Designing a minibinder against a helix of a bacterial CYTH domain-containing protein

A helix rich in alanine gives a binder little to grip. Methyl groups make a low, nonpolar surface that must be covered closely, while the charged side chains around it are costly to pull out of water. This is the problem posed by the target here, a bacterial CYTH domain-containing protein, for a minibinder of 69 residues.

Target sequence: MCSYIVEKAKLLGSAKGPSGWMRIDTANVYYDHPFHAPLDHALGIDFISEADGGRERVAVELSAASARELVAKILAALATGEVEHGKAAHHAPAPVPAE

Starting binder: SKTARERLSELAEEAERRLRENGASEKTVRIFASTAEAMIATVREEDEDEEIVESYREIFEEMMERMMQ

The predicted pose of the binder on its target:
């Protein structure tokens, strides 16, 4: 019997999936037996579009240590980006590239 | 004796002091501090793993360097 808890994150974004770029609106996060990684357990993340029926996904399987480091790097990148954009926006009304 | 969280908190405080000494804005220091606090919260309270401490220490240094520019 296999029972695990899935943490679901709501997203606004895109990913390069099996058939090309796809919209994603959900990440399902779980810690369980991997399908492929050479680990007893792995932190899995499935990026999907529930709006499109969840048929395609981008999936990763990480060691717990790698998952923790990834979270730290995500937070660091957001922090430095917030500082950088604040500085750049102050000097000129010149066009900033559209996002 | 010291936990990973305690060691990382000390490293973050030192980085904050260095940011202030190098003229970083109050907003920049607050962004660093809140981000470091969030990173430290990912570490288990009783964890003493040296690899986690060294990994996060390197991230703190990289963040601080970029934020001082």
């Amino acid at each position: 019997m296999c029972s695990y808890i899935v943490e679901k994150a709501k997203l606004l974004g895109s990913a390069k999936g099996p058939s090309g770029w796809m919209r994603i609106d959900t990440a399902n996060v779980y810690y369980d037996h991997p399908f492929h990684a050479p680990l007893d357990h792995a932190l899995g993340i499935d990026f999907i579009s529930e709006a499109d029926g969840g048929r395609e996904r981008v999936a990763v399987e990480l060691s717990a240590a790698s998952a923790r480091e990834l979270v730290a790097k995500i937070l660091a990148a957001l922090a430095t980006g917030e500082v950088e954009h604040g500085k750049a926006a102050h000097h000129a009304p010149a066009p900033v590239p559209a996002e | 004796s010291k936990t990973a969280r305690e060691r990382l908190s000390e490293l973050a405080e030192e980085a904050e002091r260095r940011l202030r000494e190098n003229g970083a804005s109050e907003k920049t220091v607050r962004i660093f501090a809140s981000t470091a606090e969030a990173m430290i919260a990912t570490v288990r309270e009783e964890d003493e793993d040296e690899e986690i401490v060294e990994s996060y220490r390197e991230i703190f240094e990289e963040m601080m360097e970029r934020m001082m520019q």

All structures and binding effects described here are computed predictions, not experimental findings. Residues are the binder's unless assigned to the target.

The target's helical face presents A72, A76 and A79 alongside V71, L75, T80 and V83, with charges at R68, E69, K73 and E82. From the binder's second helix, T28, I31, T35 and M39 lie along this face, and T42 makes a backbone hydrogen bond to target R68. From the third helix come Y56, I59, M63, R66 and M67, together with E62, which forms a salt bridge with target K73. Each step edits the baseline, meaning the best design so far.

The first step combines K27R and R66K, and the variant seems, by prediction, to bind more strongly than the starting design. In the second helix, K27 has no steady contact, whereas R27 hydrogen-bonds to the backbone of target E82. K66 rests on target T80 as R66 does. Arginine's longer reach may explain the gain, although the edits are not separated. Both enter the baseline.

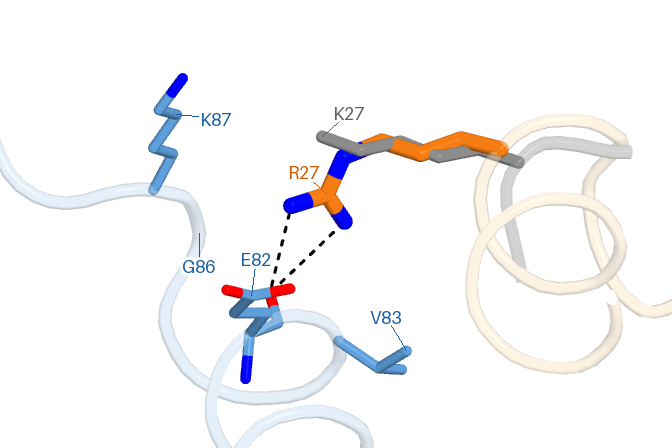
K27R beside target E82, V83, G86 and K87, with the old side chain gray, the new one orange and the target's residues blue. In every panel, a dashed line is a polar contact in that particular model; the discussion ignores those that don't recur across predictions.

Next I59K is examined, and predicted binding is diminished. In the third helix, I59 lies against target K73. K59 instead touches target A72 and forms a salt bridge with E69, while T42 gains contact with target V71. The new ion pair apparently does not repay the loss of isoleucine's nonpolar packing, and I59 stays.

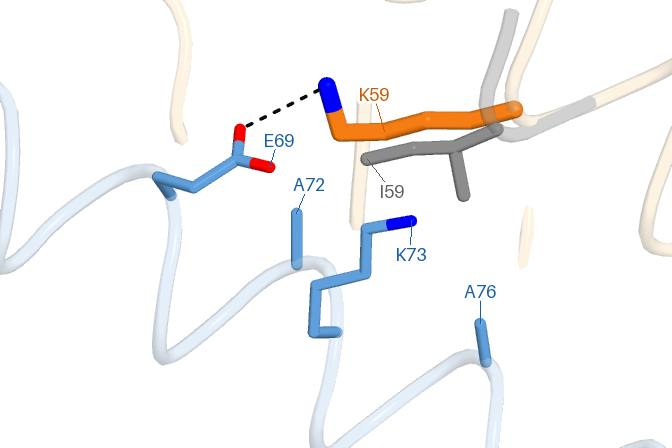
I59K with target E69, A72, K73 and A76.

With R27F and K66D in place, the binder is expected to bind far worse. No reliable bound arrangement emerges, so new contacts cannot be read. Phenylalanine cannot donate R27's hydrogen bond to the backbone of target E82, and aspartate is short and oppositely charged compared with the lysine on target T80. Either could be responsible, and neither is kept.

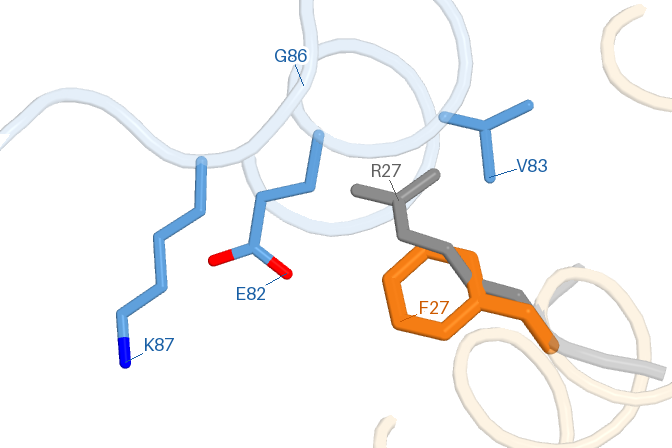
R27F laid onto the baseline pose, near target E82, V83, G86 and K87.

For T35F with E62Y, the computed consequence is a large loss in complex formation. The model cannot place this variant with confidence. T35 sits against target L75 and A79, where a phenyl ring may be too large, and tyrosine cannot reproduce E62's salt bridge with target K73. The pair is discarded.

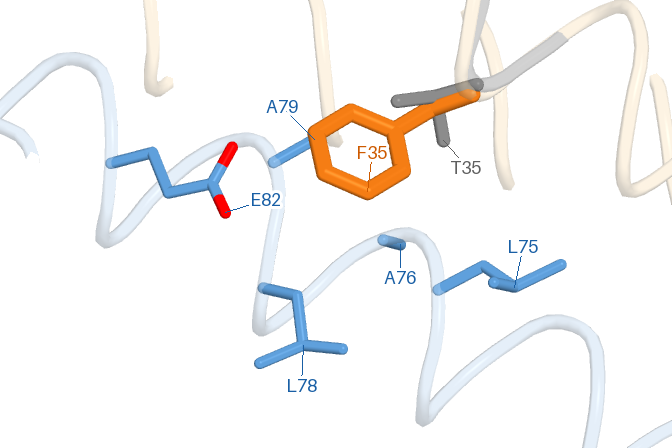
T35F laid onto the baseline pose, near target L75, A76, A79 and E82.

Relative to the baseline, M63Q sharply lowers predicted affinity. M63 covers target A76 and T80, and the variant has no dependable binding geometry. Glutamine is close to methionine in size, which points to polarity as the cause: an amide buried against alanine gives up water and finds little to replace it. M63 is retained.

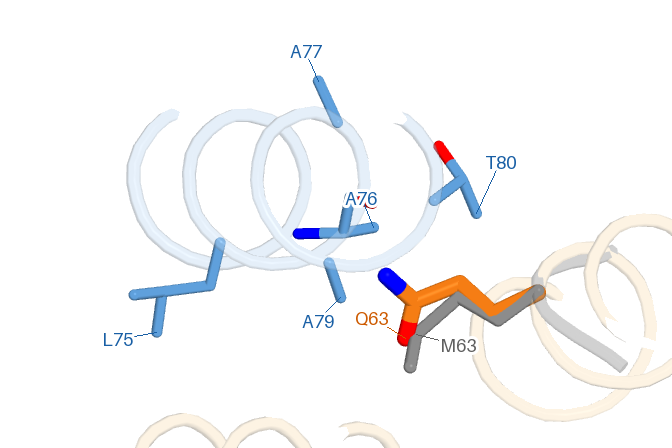
M63Q laid onto the baseline pose, near target L75, A76, A79 and T80.

I31R is predicted to make a much poorer binder. I31 nestles against target A79, E82 and V83, while the arginine variant's placement is uncertain. Despite the nearby glutamate, this spot seems to suit a compact hydrocarbon better than a long, charged chain. The baseline is unchanged.

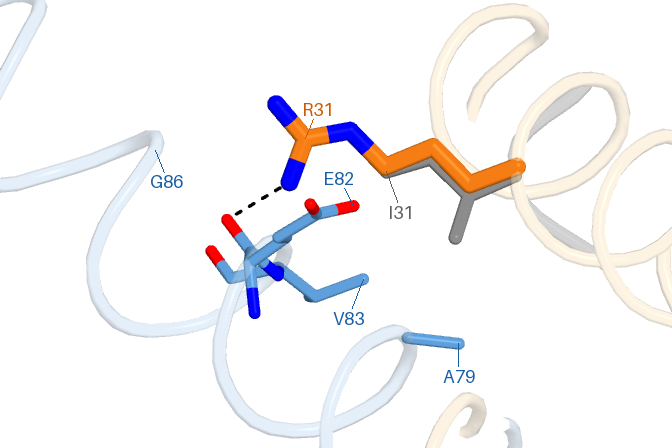
I31R with target A79, E82, V83 and G86.

The I52E variant appears in the model to bind more strongly than the baseline. Neither residue at this third-helix position touches the target steadily, although M39 now also reaches target A76. Glutamate may suit an exposed position better, but the contacts do not establish a cause. E52 is carried forward.

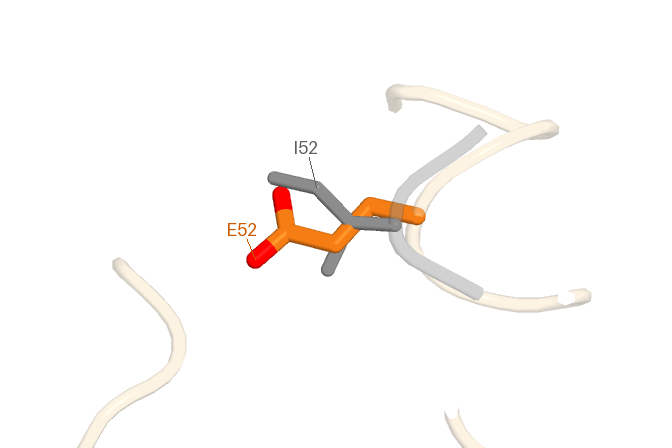
I52E, with no target residue close enough to be drawn.

The next step examines R44Y with K66L, and predicted binding is greatly diminished. In the loop, R44 lies near the like charge of target R68. Y44 removes that repulsion, packing against R68 and hydrogen-bonding to it. L66 still meets target T80, while I31 loses touch with target E82. These mostly attractive contacts do not explain so large a loss, and both edits are dropped.

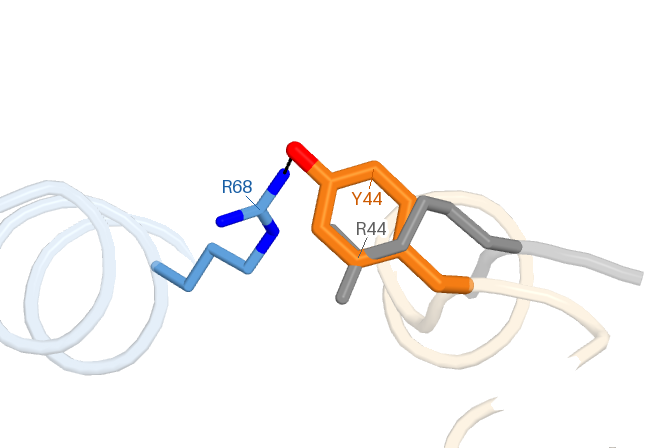
R44Y beside target R68.

With T28V in place, the binder is expected to bind about as well as before. Threonine and valine have similar branched shapes, and each leans on target V83, so the hydroxyl seems to matter little here. With no gain to keep, the baseline retains T28.

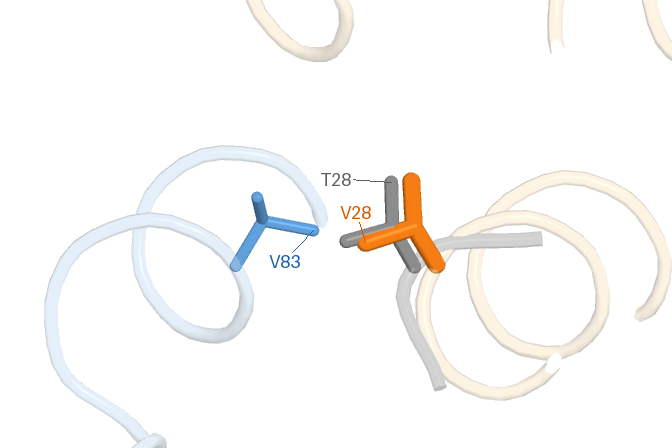
T28V beside target V83.

For I31L with M39R, the predicted effect on complex formation is a large loss. No convincing complex is found. Leucine alters the branching that I31 presents to target A79, E82 and V83, and arginine brings a charge to where M39 covers target A72, L75 and A76. Burying that charge is a likely cost, but its share is unknown. Neither edit stays.

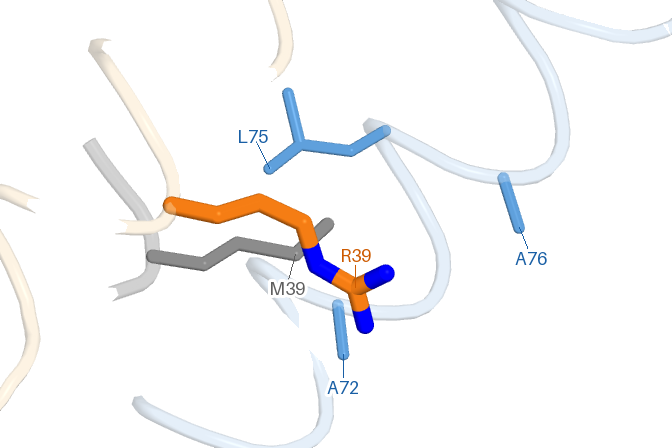
M39R with target A72, L75 and A76.

Together, T28V and M39Y steeply lower computed affinity. The variant has no well-defined position on the target. Because T28V alone makes little difference, suspicion falls on Y39, whose rigid ring and hydroxyl may not fit where methionine bends over target A72, L75 and A76. The baseline stands.

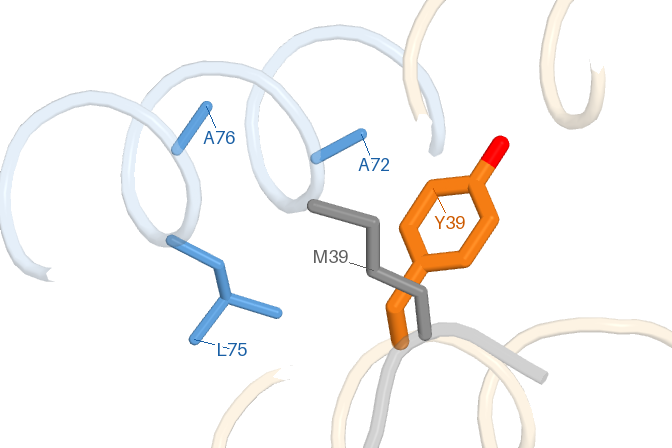
M39Y with target A72, L75 and A76.

I31K with E62Y is predicted to leave a far poorer binder. The bound geometry is again unresolved. E62 by now only grazes target K73, so there is little contact to lose there. Lysine on target A79 and V83 would echo the difficulty with I31R, although E62Y is never tested alone. Both are set aside.

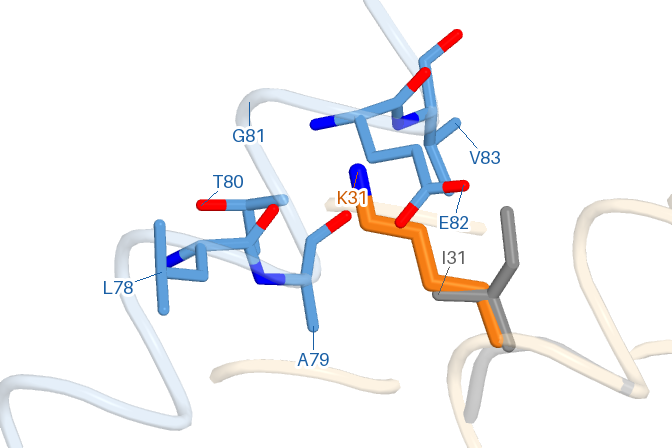
I31K laid onto the baseline pose, near target A79, E82 and V83.

The variant carrying M39I and T42V seems, in the model, to bind more strongly than the baseline. I39 keeps contact with target A72 and L75 but gives up A76. V42 preserves the backbone hydrogen bond to target R68 and adds packing against R68 and V71. Compact, branched hydrocarbons plausibly suit this stretch, though the credit belongs to the pair. Both join the baseline.

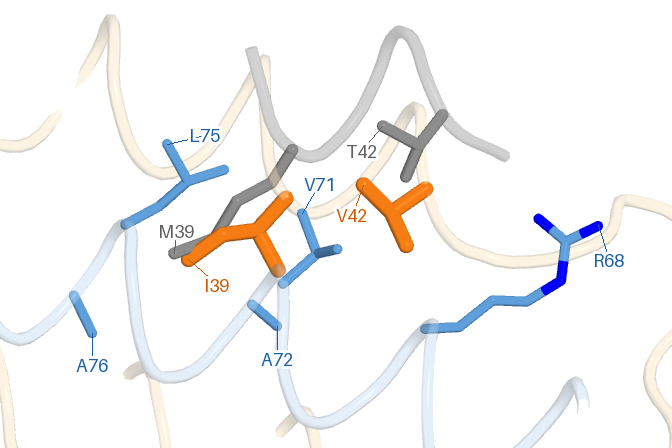
M39I and T42V with target R68, V71, A72, L75 and A76.

Here A38W and R44W are examined, and predicted binding is reduced. W38, for all its size, only brushes target L75, as alanine does. W44 lies against target R68 as R44 now does, without the like charge, and R27 gains packing on target E82. The contacts leave the loss unexplained, but once again a variant that relieves the repulsion fails to improve. Neither edit is adopted.

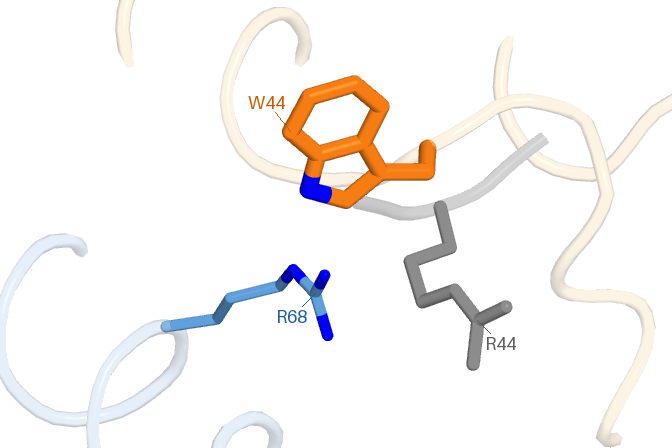
R44W beside target R68.

With I59E in place, the binder is expected to bind much worse. E59 keeps the packing on target K73, adds a salt bridge to it and reaches A76. However, it also approaches the like charge of target E69, and M63 loses contact with target T80. Since either charge at position 59 fares poorly despite forming a salt bridge, a nonpolar residue seems preferable. I59 remains.

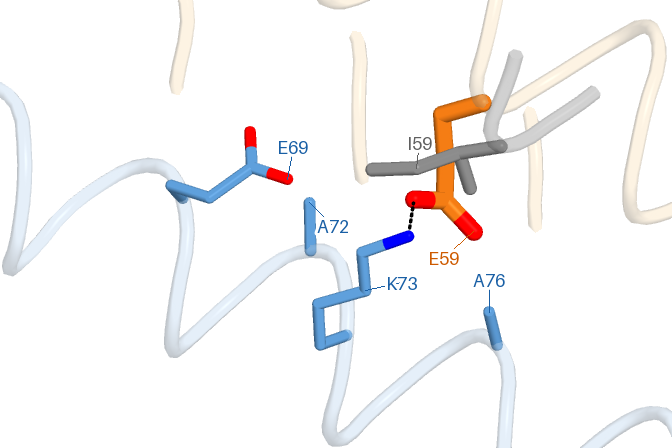
I59E with target E69, A72, K73 and A76.

For I39L with V42W, the modelled consequence is a large loss of binding. L39 holds target A72 but loses L75. W42 retains its packing and backbone hydrogen bond with target R68 but loses V71. A new salt bridge from E52 to target R68 apparently cannot make up for the lost nonpolar contacts. The baseline keeps I39 and V42.

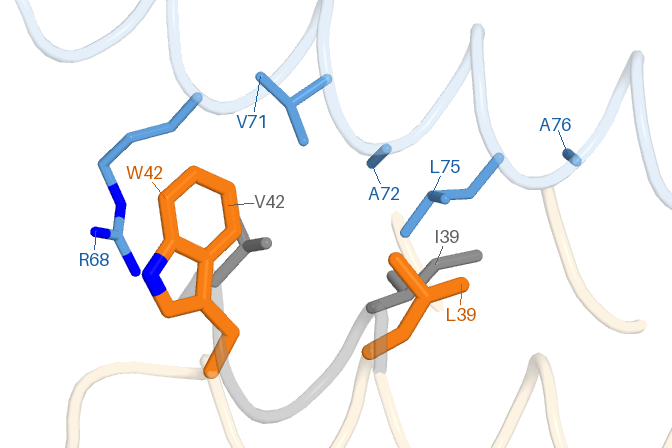
V42W and I39L with target R68, V71, A72, L75 and A76.

Compared with the baseline, T28Y with E52D lowers predicted affinity. Y28 still rests on target V83 and adds a hydrogen bond to its backbone, but R27 loses its bond to the backbone of target E82. D52 lacks even E52's faint contact with target A65. The exchange of hydrogen bonds may be unfavorable, or the shorter acid may be to blame. Both edits are left behind.

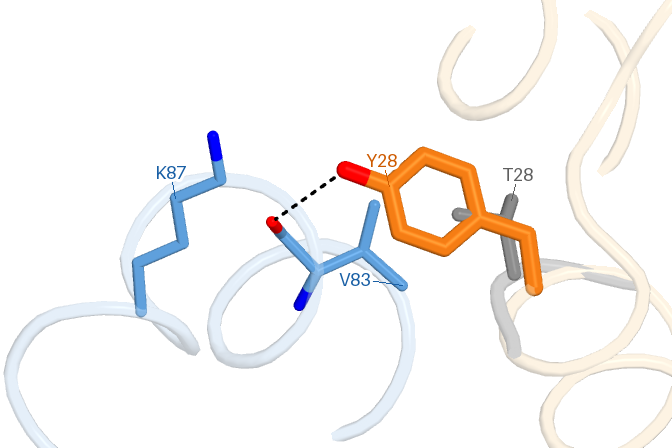
T28Y with target V83 and K87.

I39H is predicted to give a much poorer binder. The model finds no trustworthy way to dock it. A polar ring replaces the hydrocarbon on target A72 and L75, and this single edit supports what the arginine and tyrosine variants suggest: position 39 needs an aliphatic, nonpolar side chain. I39 stays.

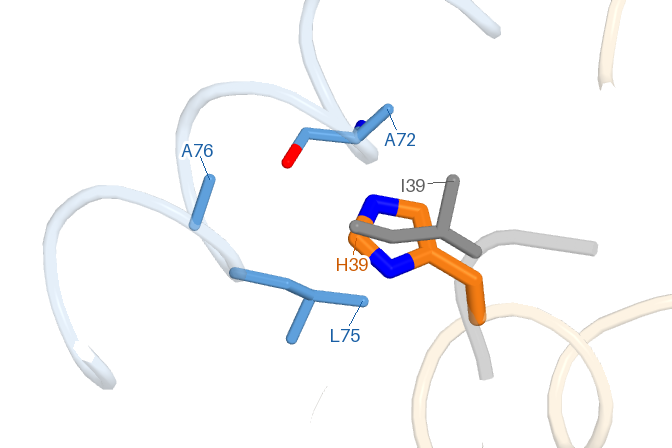
I39H with target A72, L75 and A76.

The variant with A38V and M63F seems, by prediction, to bind far less strongly than the baseline. Its position on the target is uncertain. Valine adds bulk where A38 just skims target L75, and phenylalanine may be too rigid to follow target A76 and T80 as methionine does. The effects cannot be separated, and neither edit is kept.

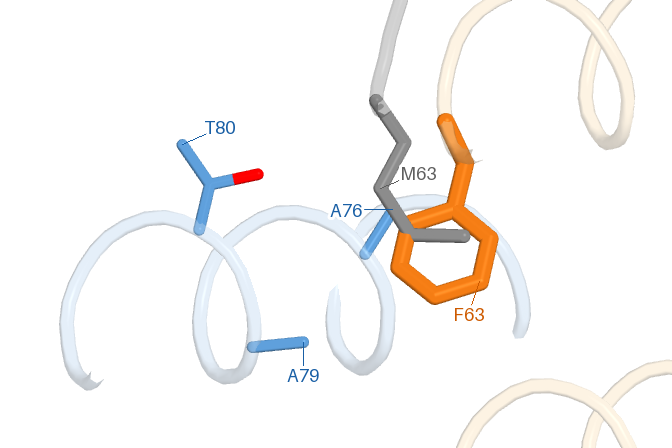
M63F with target A76, A79 and T80.

The best design overall carries K27R, M39I, T42V, I52E and R66K. It is predicted to bind far better than the starting design, and its interface is modelled with confidence.

Final binder: SKTARERLSELAEEAERRLRENGASERTVRIFASTAEAIIAVVREEDEDEEEVESYREIFEEMMEKMMQ

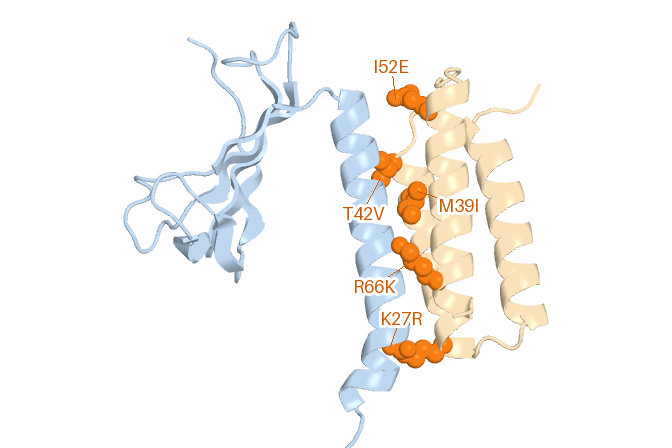
The final complex, with the target pale blue, the binder pale orange and the side chains that differ from the start as orange spheres.

The predictions favor close, largely nonpolar coverage of the target helix by side chains of moderate size. The strongest evidence is for isoleucine at 31 on target A79 and V83, isoleucine or methionine at 39 on target A72 and L75, isoleucine at 59 on target K73, and methionine at 63 on target A76 and T80. Valine at 42, paired with I39, extends this surface to target R68 and V71. T35, Y56 and M67 complete it, although their individual roles are untested.

At the margins, the predictions favor arginine at 27, reaching the backbone of target E82, paired with lysine at 66. They also favor glutamate over isoleucine at 52, and accept either threonine or valine at 28. They argue against charged or strongly polar replacements at 31, 39, 59 and 63, even when a salt bridge is on offer. No variant that introduces an aromatic ring improves predicted binding, though most of these carry a second edit. On this shallow surface, the modelled fit of the nonpolar side chains appears to matter more than added bulk or new ion pairs.